Changing an antibody Fv against a DUF1934 protein

The target was a DUF1934 domain-containing protein from Bacillaceae. Its site combined a largely hydrophobic strand surface, an acidic edge and a loop bearing histidine and proline.

Target sequence: MNPVQKRISLHLQTIIDDGENKEYNKVQEEGYFFQKGKLHVITYEEITEEKATIKNLITIQKDKVNIKRTGFVTMTQMFKPQQITENVYKHPHGSLHMETYTNQITYQSLAERNEGKLIISYTVKLNGQEERKHELVLVFKEEDSK

Starting design: VH: EVQLVQSGPELKKPGASVKVSCKASGYTFTDALLNWVRQAPGQGLEWMGWIIEYWTAITYADDFKGRFVFSLDTSVSTAYLQISSLKAEDTAVYYCERISLISNWGQGTLVTVSS VL: DIQVTQSPSSLSASVGDRVTITCITSTDIDNYYNWYQQKPGKVPKLLISGIVPDQPGVPSRFSGSGSGTDFTLTISSLQPEDVATYYCLQNFSGPHTFGQGTKVEIK

Folding the sequences together gives this model.
């Protein structure tokens, strides 16, 4: 039996801090949310100006978040509190090894407040170089049916 | 379409610093790669490193670790190449390339280091 | 680092000739290669990508082939406007590496 998908609007911000400078990556899209037991799933798509598509799949479980990007780029980034995880970000014109240490995951589901929120505090080493602090903040809100 | 406009030519003395800019004229922030490529006079192309825009992730080729510093200011869609302690062998045209589904090149910035 | 050896370093051919340029890499790079064209006094231009092969504005006489360690750029019928230096690039891993270039001239 397939879970019913809810339409959502979402705002994703990643703050990247190297101690001297902060950089901000922002995404605002419409997507879908569904829940199967304790598993919470968010999907959305990004379309580049050149019309390439990147599909995003975020799965949220107790003590684990997985962010998978597919299409024009390929990445699976796993977040487990107080643990190091590794992945490869693949672009058609290059690749990047990522080593992630997750400090903290905070999650508030839609069911509690008409609005969901995911916060991940972590550090990343890229191609073995010095690590930088990241903070991912995802806010999502159920949309009315169309 | 994205166009890349680089800062104008620079004439510098050894030991000085220079900062080359590369501005994207059409605003876009996606999973594009920004390469820096050097071409000394009469020589071939040399990959200096890249920035992955999404992560602001920087990688340098071995010969360019140290005096060469890349940065990205997403608020103005501009990448920078800073070269410190300039040497005569740094004389070259410096290109930025933004590559995603298609490739766009800046017009190049000639940096001349001469006494 | 992945080494890239491009050959020949230069060539001279007549209009209409078939031209072949080869790059050999020190390790298997799958299809992670690019071919660039730089006409005299111009900025480089991406002609062929092994992963994203259809590039806008590239004449059909240009084609790329090969995988693994041996890659070829072919110009099926050389035209006067094809006078340029051609570079291969491996972008599989580590520092990316350009070949040393092939200067193509008309006899």
């Amino acid at each position: 039996m397939n879970p019913v998908q809810k339409r959502i609007s979402l705002h994703l911000q990643t703050i990247i801090d190297d101690g001297e400078n902060k950089e901000y990556n922002k995404v605002q899209e419409e997507g879908y949310f569904f829940q199967k037991g304790k598993l919470h799933v968010i999907t959305y798509e990004e379309i580049t100006e050149e019309k390439a598509t990147i599909k995003n799949l975020i799965t949220i479980q107790k003590d684990k978040v997985n962010i998978k990007r597919t299409g024009f780029v390929t990445m699976t980034q796993m977040f487990k509190p107080q643990q190091i995880t590794e992945n490869v970000y693949k672009h058609p014109h290059g690749s990047l090894h990522m080593e992630t240490y997750t400090n903290q995951i905070t999650y508030q589901s839609l069911a509690e407040r008409n609005e969901g929120k995911l916060i991940i505090s972590y550090t990343v080493k890229l191609n073995g170089q010095e690590e930088r602090k990241h903070e991912l903040v995802l806010v999502f809100k159920e949309e009315d049916s169309k | 379409e994205v166009q890349l406009v680089q800062s104008g030519p620079e004439l510098k003395k050894p030991g000085a610093s220079v900062k080359v800019s590369c501005k994207a004229s059409g605003y876009t922030f996606t999973d594009a790669l920004l390469n820096w490529v050097r071409q000394a006079p009469g020589q071939g192309l040399e990959w200096m490193g890249w920035i992955i825009e999404y992560w602001t992730a920087i990688t340098y080729a071995d010969d360019f670790k140290g005096r060469f510093v890349f940065s990205l200011d997403t608020s103005v869609s501009t990448a920078y190449l800073q070269i410190s302690s300039l040497k005569a062998e740094d004389t070259a045209v410096y290109y930025c390339e933004r590559i995603s589904l298609i490739s766009n090149w800046g017009q190049g910035t000639l940096v001349t280091v001469s006494s | 680092d992945i080494q890239v050896t491009q050959s020949p370093s230069s060539l001279s051919a007549s209009v209409g000739d078939r031209v072949t340029i080869t790059c050999i890499t020190s390790t298997d790079i799958d299809n992670y290669y690019n071919w660039y064209q730089q006409k005299p006094g111009k900025v480089p231009k991406l002609l062929i990508s092994g992963i994203v092969p259809d590039q806008p504005g590239v004449p059909s006489r240009f084609s790329g082939s090969g995988s693994g360690t041996d890659f070829t750029l072919t110009i099926s019928s050389l035209q006067p406007e094809d006078v340029a230096t051609y570079y291969c690039l491996q972008n599989f891993s580590g520092p990316h590496t350009f070949g040393q270039g092939t200067k193509v001239e008309i006899k």

All structures and binding effects here were computed, not measured. Numbering runs sequentially along each chain, without an antibody scheme. Binder residues are marked heavy or light, and all others belong to the target. The starting design was the first lead.

1. The first mutant was heavy T30K/L101Y. Heavy Thr30 had no steady contact, while heavy Leu101, in CDR-H3, packed against Glu50, Ala52 and Phe72. Interaction was predicted to be favoured, and this became the current lead. Heavy Tyr101 made a backbone hydrogen bond to Glu50, and heavy Lys30 grazed Lys26 and Glu49. Either that bond or added positive charge near the acidic edge may have helped.

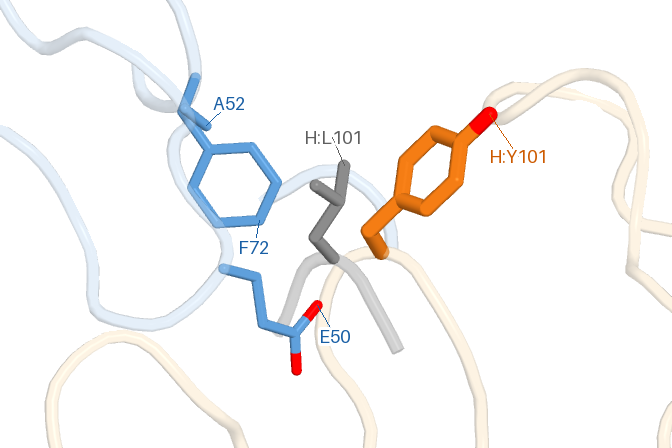
Heavy L101Y with Glu50, Ala52 and Phe72; close-ups show old side chains in gray, new ones in orange and target residues in blue. Only one of the repeated predictions is pictured each time, with dashes for its possible hydrogen bonds; the description keeps to bonds found in a majority of the models.

2. Heavy W55F changed a CDR-H2 tryptophan that lay against Met75, Tyr89, Leu96 and Met98, its backbone bonded to Arg132. The mutant was predicted to bind about as tightly as the current lead and was not kept. Phenylalanine preserved all these contacts, suggesting that the larger indole ring was dispensable.

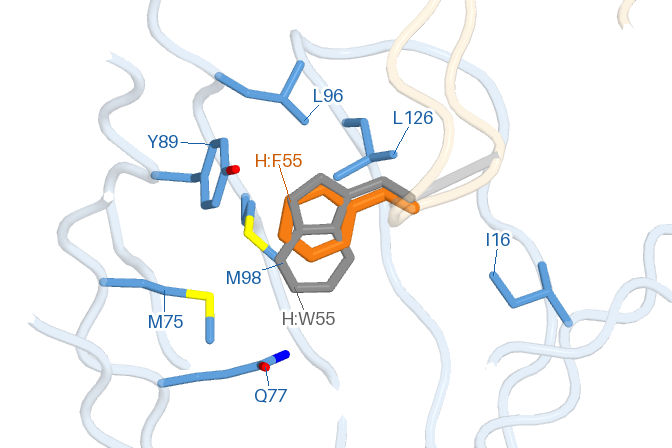
Heavy W55F with Met75, Tyr89, Leu96 and Met98.

3. Heavy Y27F/R98N came with light Y32D/S93N. Heavy Tyr27 packed against Glu49 and Glu50, and heavy Arg98 formed salt bridges with both. Light Tyr32 brushed Lys90 through Pro92 and Gly94, and light Ser93 brushed Ser95. The prediction classed this mutant as strongly affinity-reducing. Light Asp32 paired with Lys90 and light Asn93 bonded to Ser95, but heavy Phe27 only skimmed Glu49 and heavy Asn98 had no lasting contact. Releasing the acidic edge plausibly outweighed the gains.

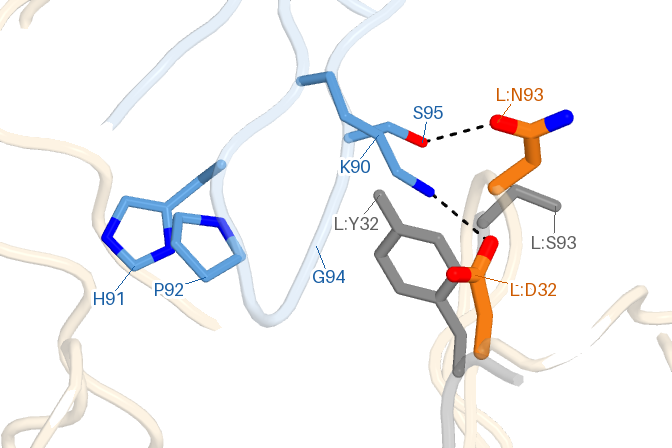
Light Y32D/S93N with Lys90, Pro92 and Ser95.

4. Heavy L33F/Y54Q/I99F came with light F92T. Heavy Leu33 and heavy Ile99 packed against His93, the former also against His91. Heavy Tyr54 bonded to Asn25 and Arg69, and the backbone of light Phe92 to Ser95. Interaction was predicted to be strongly disfavoured. Heavy Phe33 traded His93 for Tyr89, heavy Phe99 kept His93, and the bonds to Asn25 and Ser95 disappeared. Two new rings may have crowded the histidines, though no change was isolated.

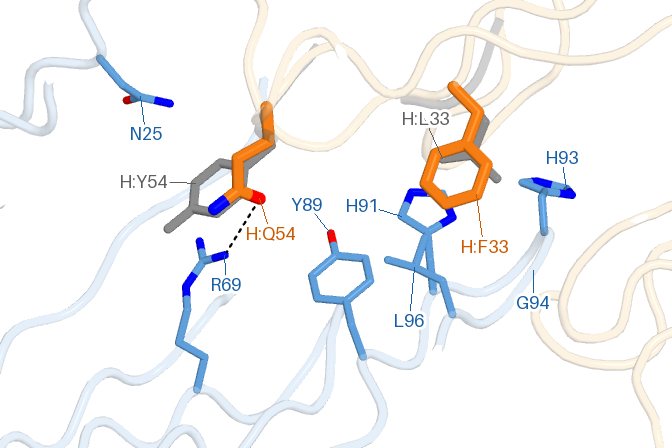
Heavy L33F/Y54Q with Asn25, Arg69, Tyr89, His91 and His93.

5. Heavy W55K/I99L replaced the tryptophan on the hydrophobic strands and the isoleucine against His93. The predicted result was a far looser binder than the current lead. Heavy Leu99 retained His93. Heavy Lys55 kept Met98 and Arg132 and reached Ile16 and Tyr122, but left Met75, Tyr89 and Leu96. Burying a charge among nonpolar side chains was a likely cost.

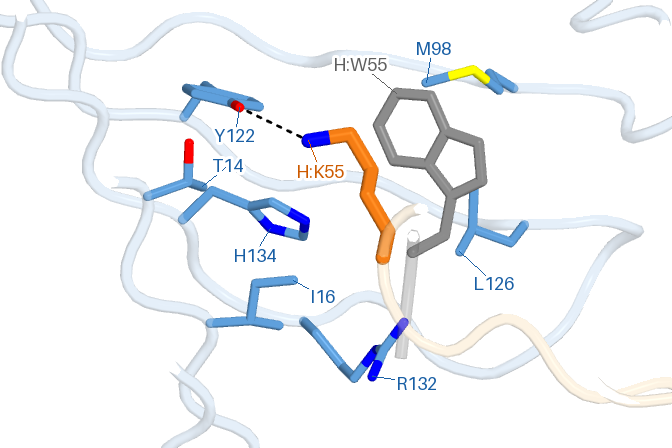
Heavy W55K with Ile16, Met98, Tyr122 and Arg132.

6. Heavy I99H with light V52K changed residues resting on His93 and Pro92, respectively. The computed classification was strongly affinity-reducing. Both contacts survived, and heavy His99 added a hydrogen bond to His93, but heavy Ser100 and heavy Tyr101 lost their backbone bonds to His93 and Glu50. Polar replacements at these packing positions may have unsettled CDR-H3.

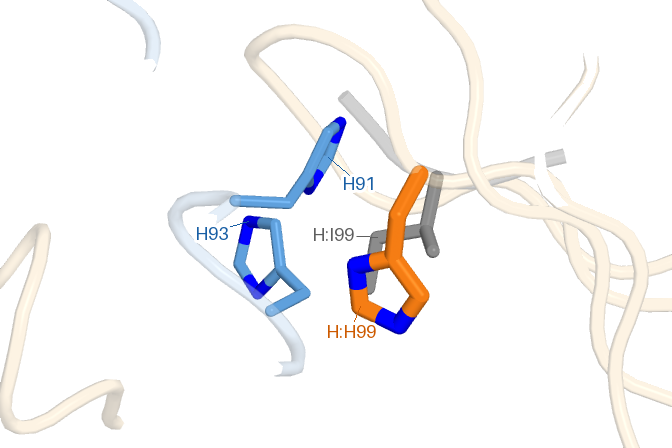
Heavy I99H with His91 and His93.

7. Heavy T28A/T59R removed two threonines, the first packed against and hydrogen-bonded to Glu49, the second just reaching Asn127 and Gln129. Under this mutant, modelled interaction was heavily disfavoured. Heavy Ala28 scarcely met Glu49, heavy Arg59 only brushed Asn127, and light Asn91 lost its bond to the His93 backbone. Losing the hydroxyl beside Glu49 may have contributed, but so may the bulky arginine.

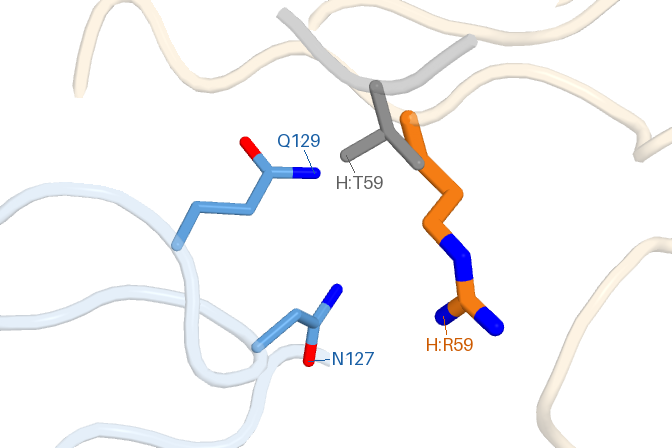
Heavy T59R with Asn127 and Gln129.

8. In heavy E53D/Y54K/A57P/S100V, the old glutamate had no steady partner, the tyrosine held Asn25 and Arg69, the alanine grazed Leu126 and Arg132, and the serine backbone bonded to His93. This mutant was predicted to bind far more loosely. It could not be placed reliably on the target, so contacts offered no explanation. Lysine near Arg69 or a proline constraining CDR-H2 could each have been unfavourable.

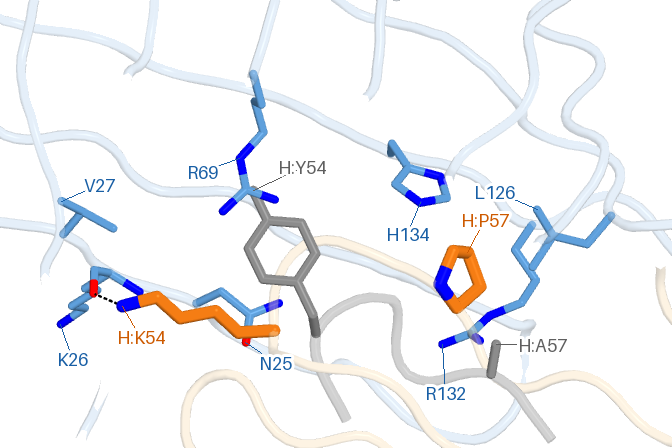
Heavy Y54K/A57P with Asn25, Arg69, Leu126 and Arg132.

9. Heavy L33F/S100L enlarged the leucine against His91 and His93 and the serine whose backbone held His93. The predicted class was strongly affinity-reducing. Those contacts persisted, while heavy Phe33 added Gly94 and heavy Leu100 added Thr48, Glu50 and Phe72. However, heavy Tyr27 and heavy Thr28 lost packing at the acidic edge. The extra bulk may have displaced CDR-H1, so more contacts need not mean a better fit.

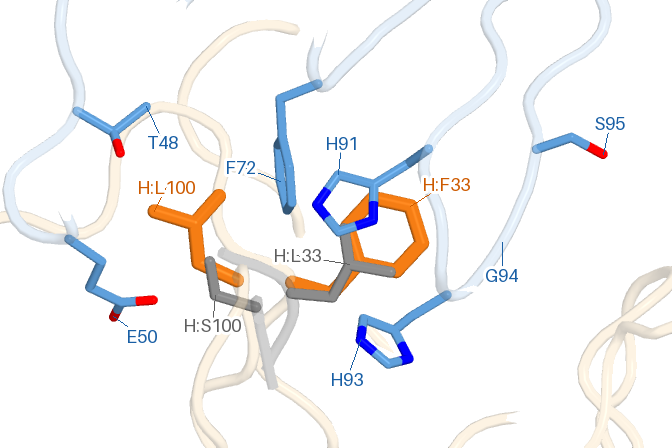
Heavy L33F/S100L with Thr48, Glu50, Phe72, His91 and His93.

10. Heavy I102L altered a CDR-H3 residue in marginal contact with Glu50. Interaction was predicted to be disfavoured. Leucine packed against Glu50, but heavy Tyr27 lost that same partner, heavy Thr28 stopped packing against Glu49, and heavy Tyr54 lost its bond to Arg69. Moving a single branch point apparently disturbed contacts well beyond it.

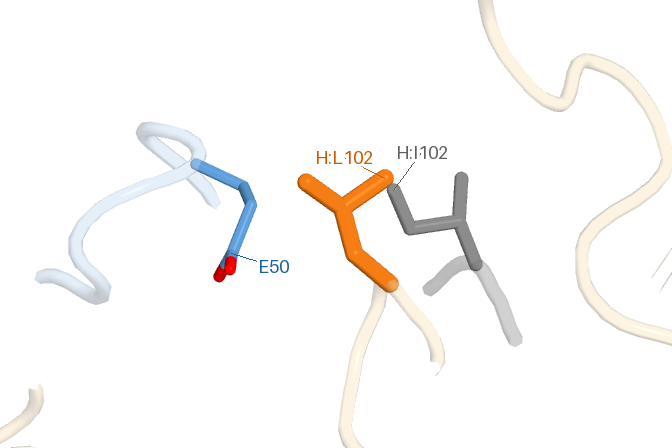
Heavy I102L with Glu50.

11. Heavy I52F/W55Q/I99L came with light Y32G. Heavy Ile52 touched Leu96, heavy Trp55 covered the hydrophobic strands, heavy Ile99 met His93, and light Tyr32 skimmed the loop around Pro92. Predicted binding was about as tight as for the current lead, which stayed. Heavy Gln55 turned to Ile16 and His134, heavy Leu99 kept His93, and light Gly32 lost contact. Heavy Phe52 spread across Tyr89, His91 and Gly94 through Leu96, perhaps replacing the tryptophan's packing. The tolerance of heavy I99L here pointed to W55K as the problem in mutant 5.

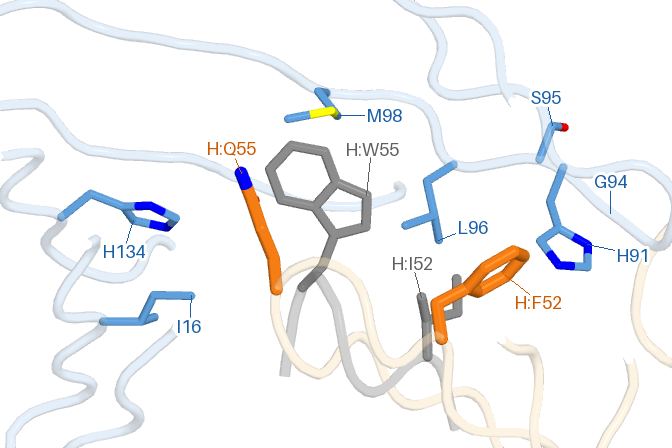
Heavy I52F/W55Q with Ile16, His91, Leu96 and His134.

12. Heavy Y54G removed the side chain that packed against and bonded to Arg69, at a position whose backbone held Asn25. The computed classification was affinity-reducing. Glycine kept the Asn25 bond but lost Arg69, and heavy Tyr101 lost its backbone bond to Glu50. In this setting, the tyrosine seemed to provide support that nothing adequately replaced.

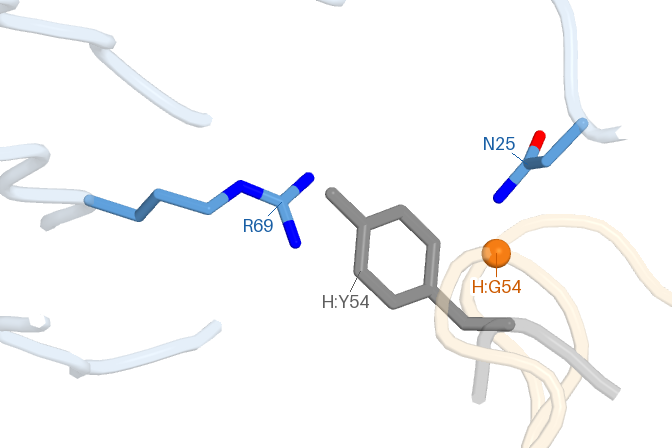
Heavy Y54G with Asn25 and Arg69.

13. Heavy F29H changed a CDR-H1 residue with no steady target contact. Interaction was predicted to be favoured, and the mutant became the current lead. Histidine packed against Thr48 and made a backbone bond to Glu49, while heavy Thr28 gave up its bonds to Glu49. The loop probably settled better along the acidic edge. Heavy Asp31 regained a salt bridge with Arg69, but it had done so in several weaker predictions too.

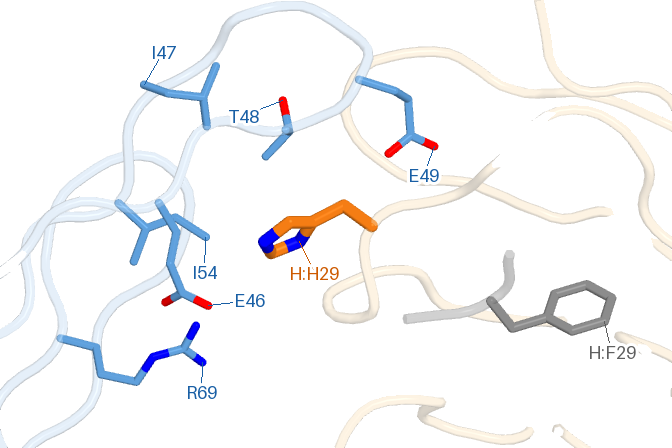
Heavy F29H with Thr48 and Glu49, the old binder laid onto the new pose.

14. In heavy Y54G/T56L/A57F/I99L, the old tyrosine touched Asn25 and Arg69, the threonine backbone bonded to Arg132, the alanine grazed Leu96, Leu126 and Arg132, and the isoleucine met His93. The result was predicted to bind more tightly than the current lead and replaced it. Heavy Phe57 packed against Tyr89, Leu96, Met98, Leu126 and His134, and heavy Leu56 against Ile16. Heavy Leu99 kept His93, heavy Gly54 brushed Thr14, and heavy Trp55 moved to Leu12 and Arg69. Glycine, unfavourable alone, may have let CDR-H2 rearrange to cover the strands, though credit belonged to the combination.

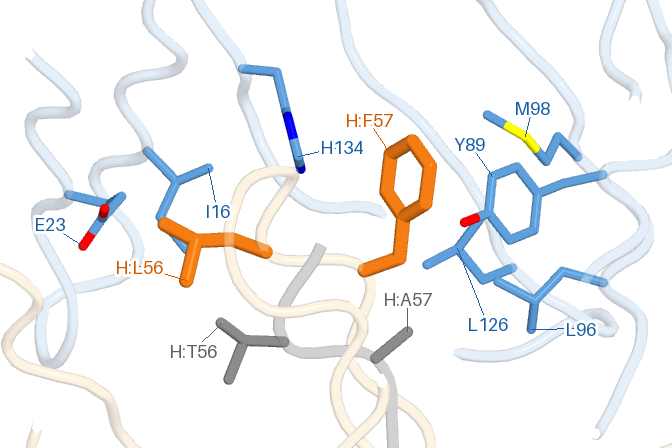
Heavy T56L/A57F with Ile16, Tyr89, Leu96, Met98, Leu126 and His134.

Mutant 14 was the best overall, carrying heavy F29H/T30K/Y54G/T56L/A57F/I99L/L101Y and an unchanged light chain. It had a confidently modelled interface and far better predicted binding than the start.

Final design: VH: EVQLVQSGPELKKPGASVKVSCKASGYTHKDALLNWVRQAPGQGLEWMGWIIEGWLFITYADDFKGRFVFSLDTSVSTAYLQISSLKAEDTAVYYCERLSYISNWGQGTLVTVSS VL: DIQVTQSPSSLSASVGDRVTITCITSTDIDNYYNWYQQKPGKVPKLLISGIVPDQPGVPSRFSGSGSGTDFTLTISSLQPEDVATYYCLQNFSGPHTFGQGTKVEIK

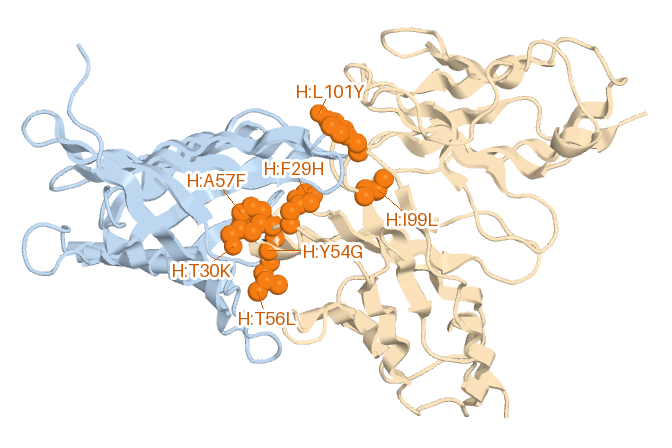
The whole final complex, with the target pale blue, the binder pale orange and side chains that differ from the start as orange spheres.

The predictions favoured a CDR-H2 aromatic ring over Tyr89, Leu96 and Met98, supplied in the best design by heavy Phe57, with heavy Leu56 alongside. Around His91, Pro92 and His93, they favoured aliphatic side chains at heavy 33, heavy 99 and light 52, with hydrogen bonds from light Asn34, light Asn91 and a small heavy Ser100. Along Thr48 through Glu50, they favoured heavy His29, positively charged heavy Arg98, and the packing of heavy Tyr27, heavy Tyr101 and heavy Ile102. Heavy Asp31 completed the interface by pairing with Arg69.

On their own, heavy Y54G and heavy I102L were changes to avoid. With less certainty, since they came in combinations, the predictions also argued against lysine at heavy 55 or light 52, rings at heavy 33 or heavy 99, larger side chains at heavy 100, and stripping away partners of the acidic edge.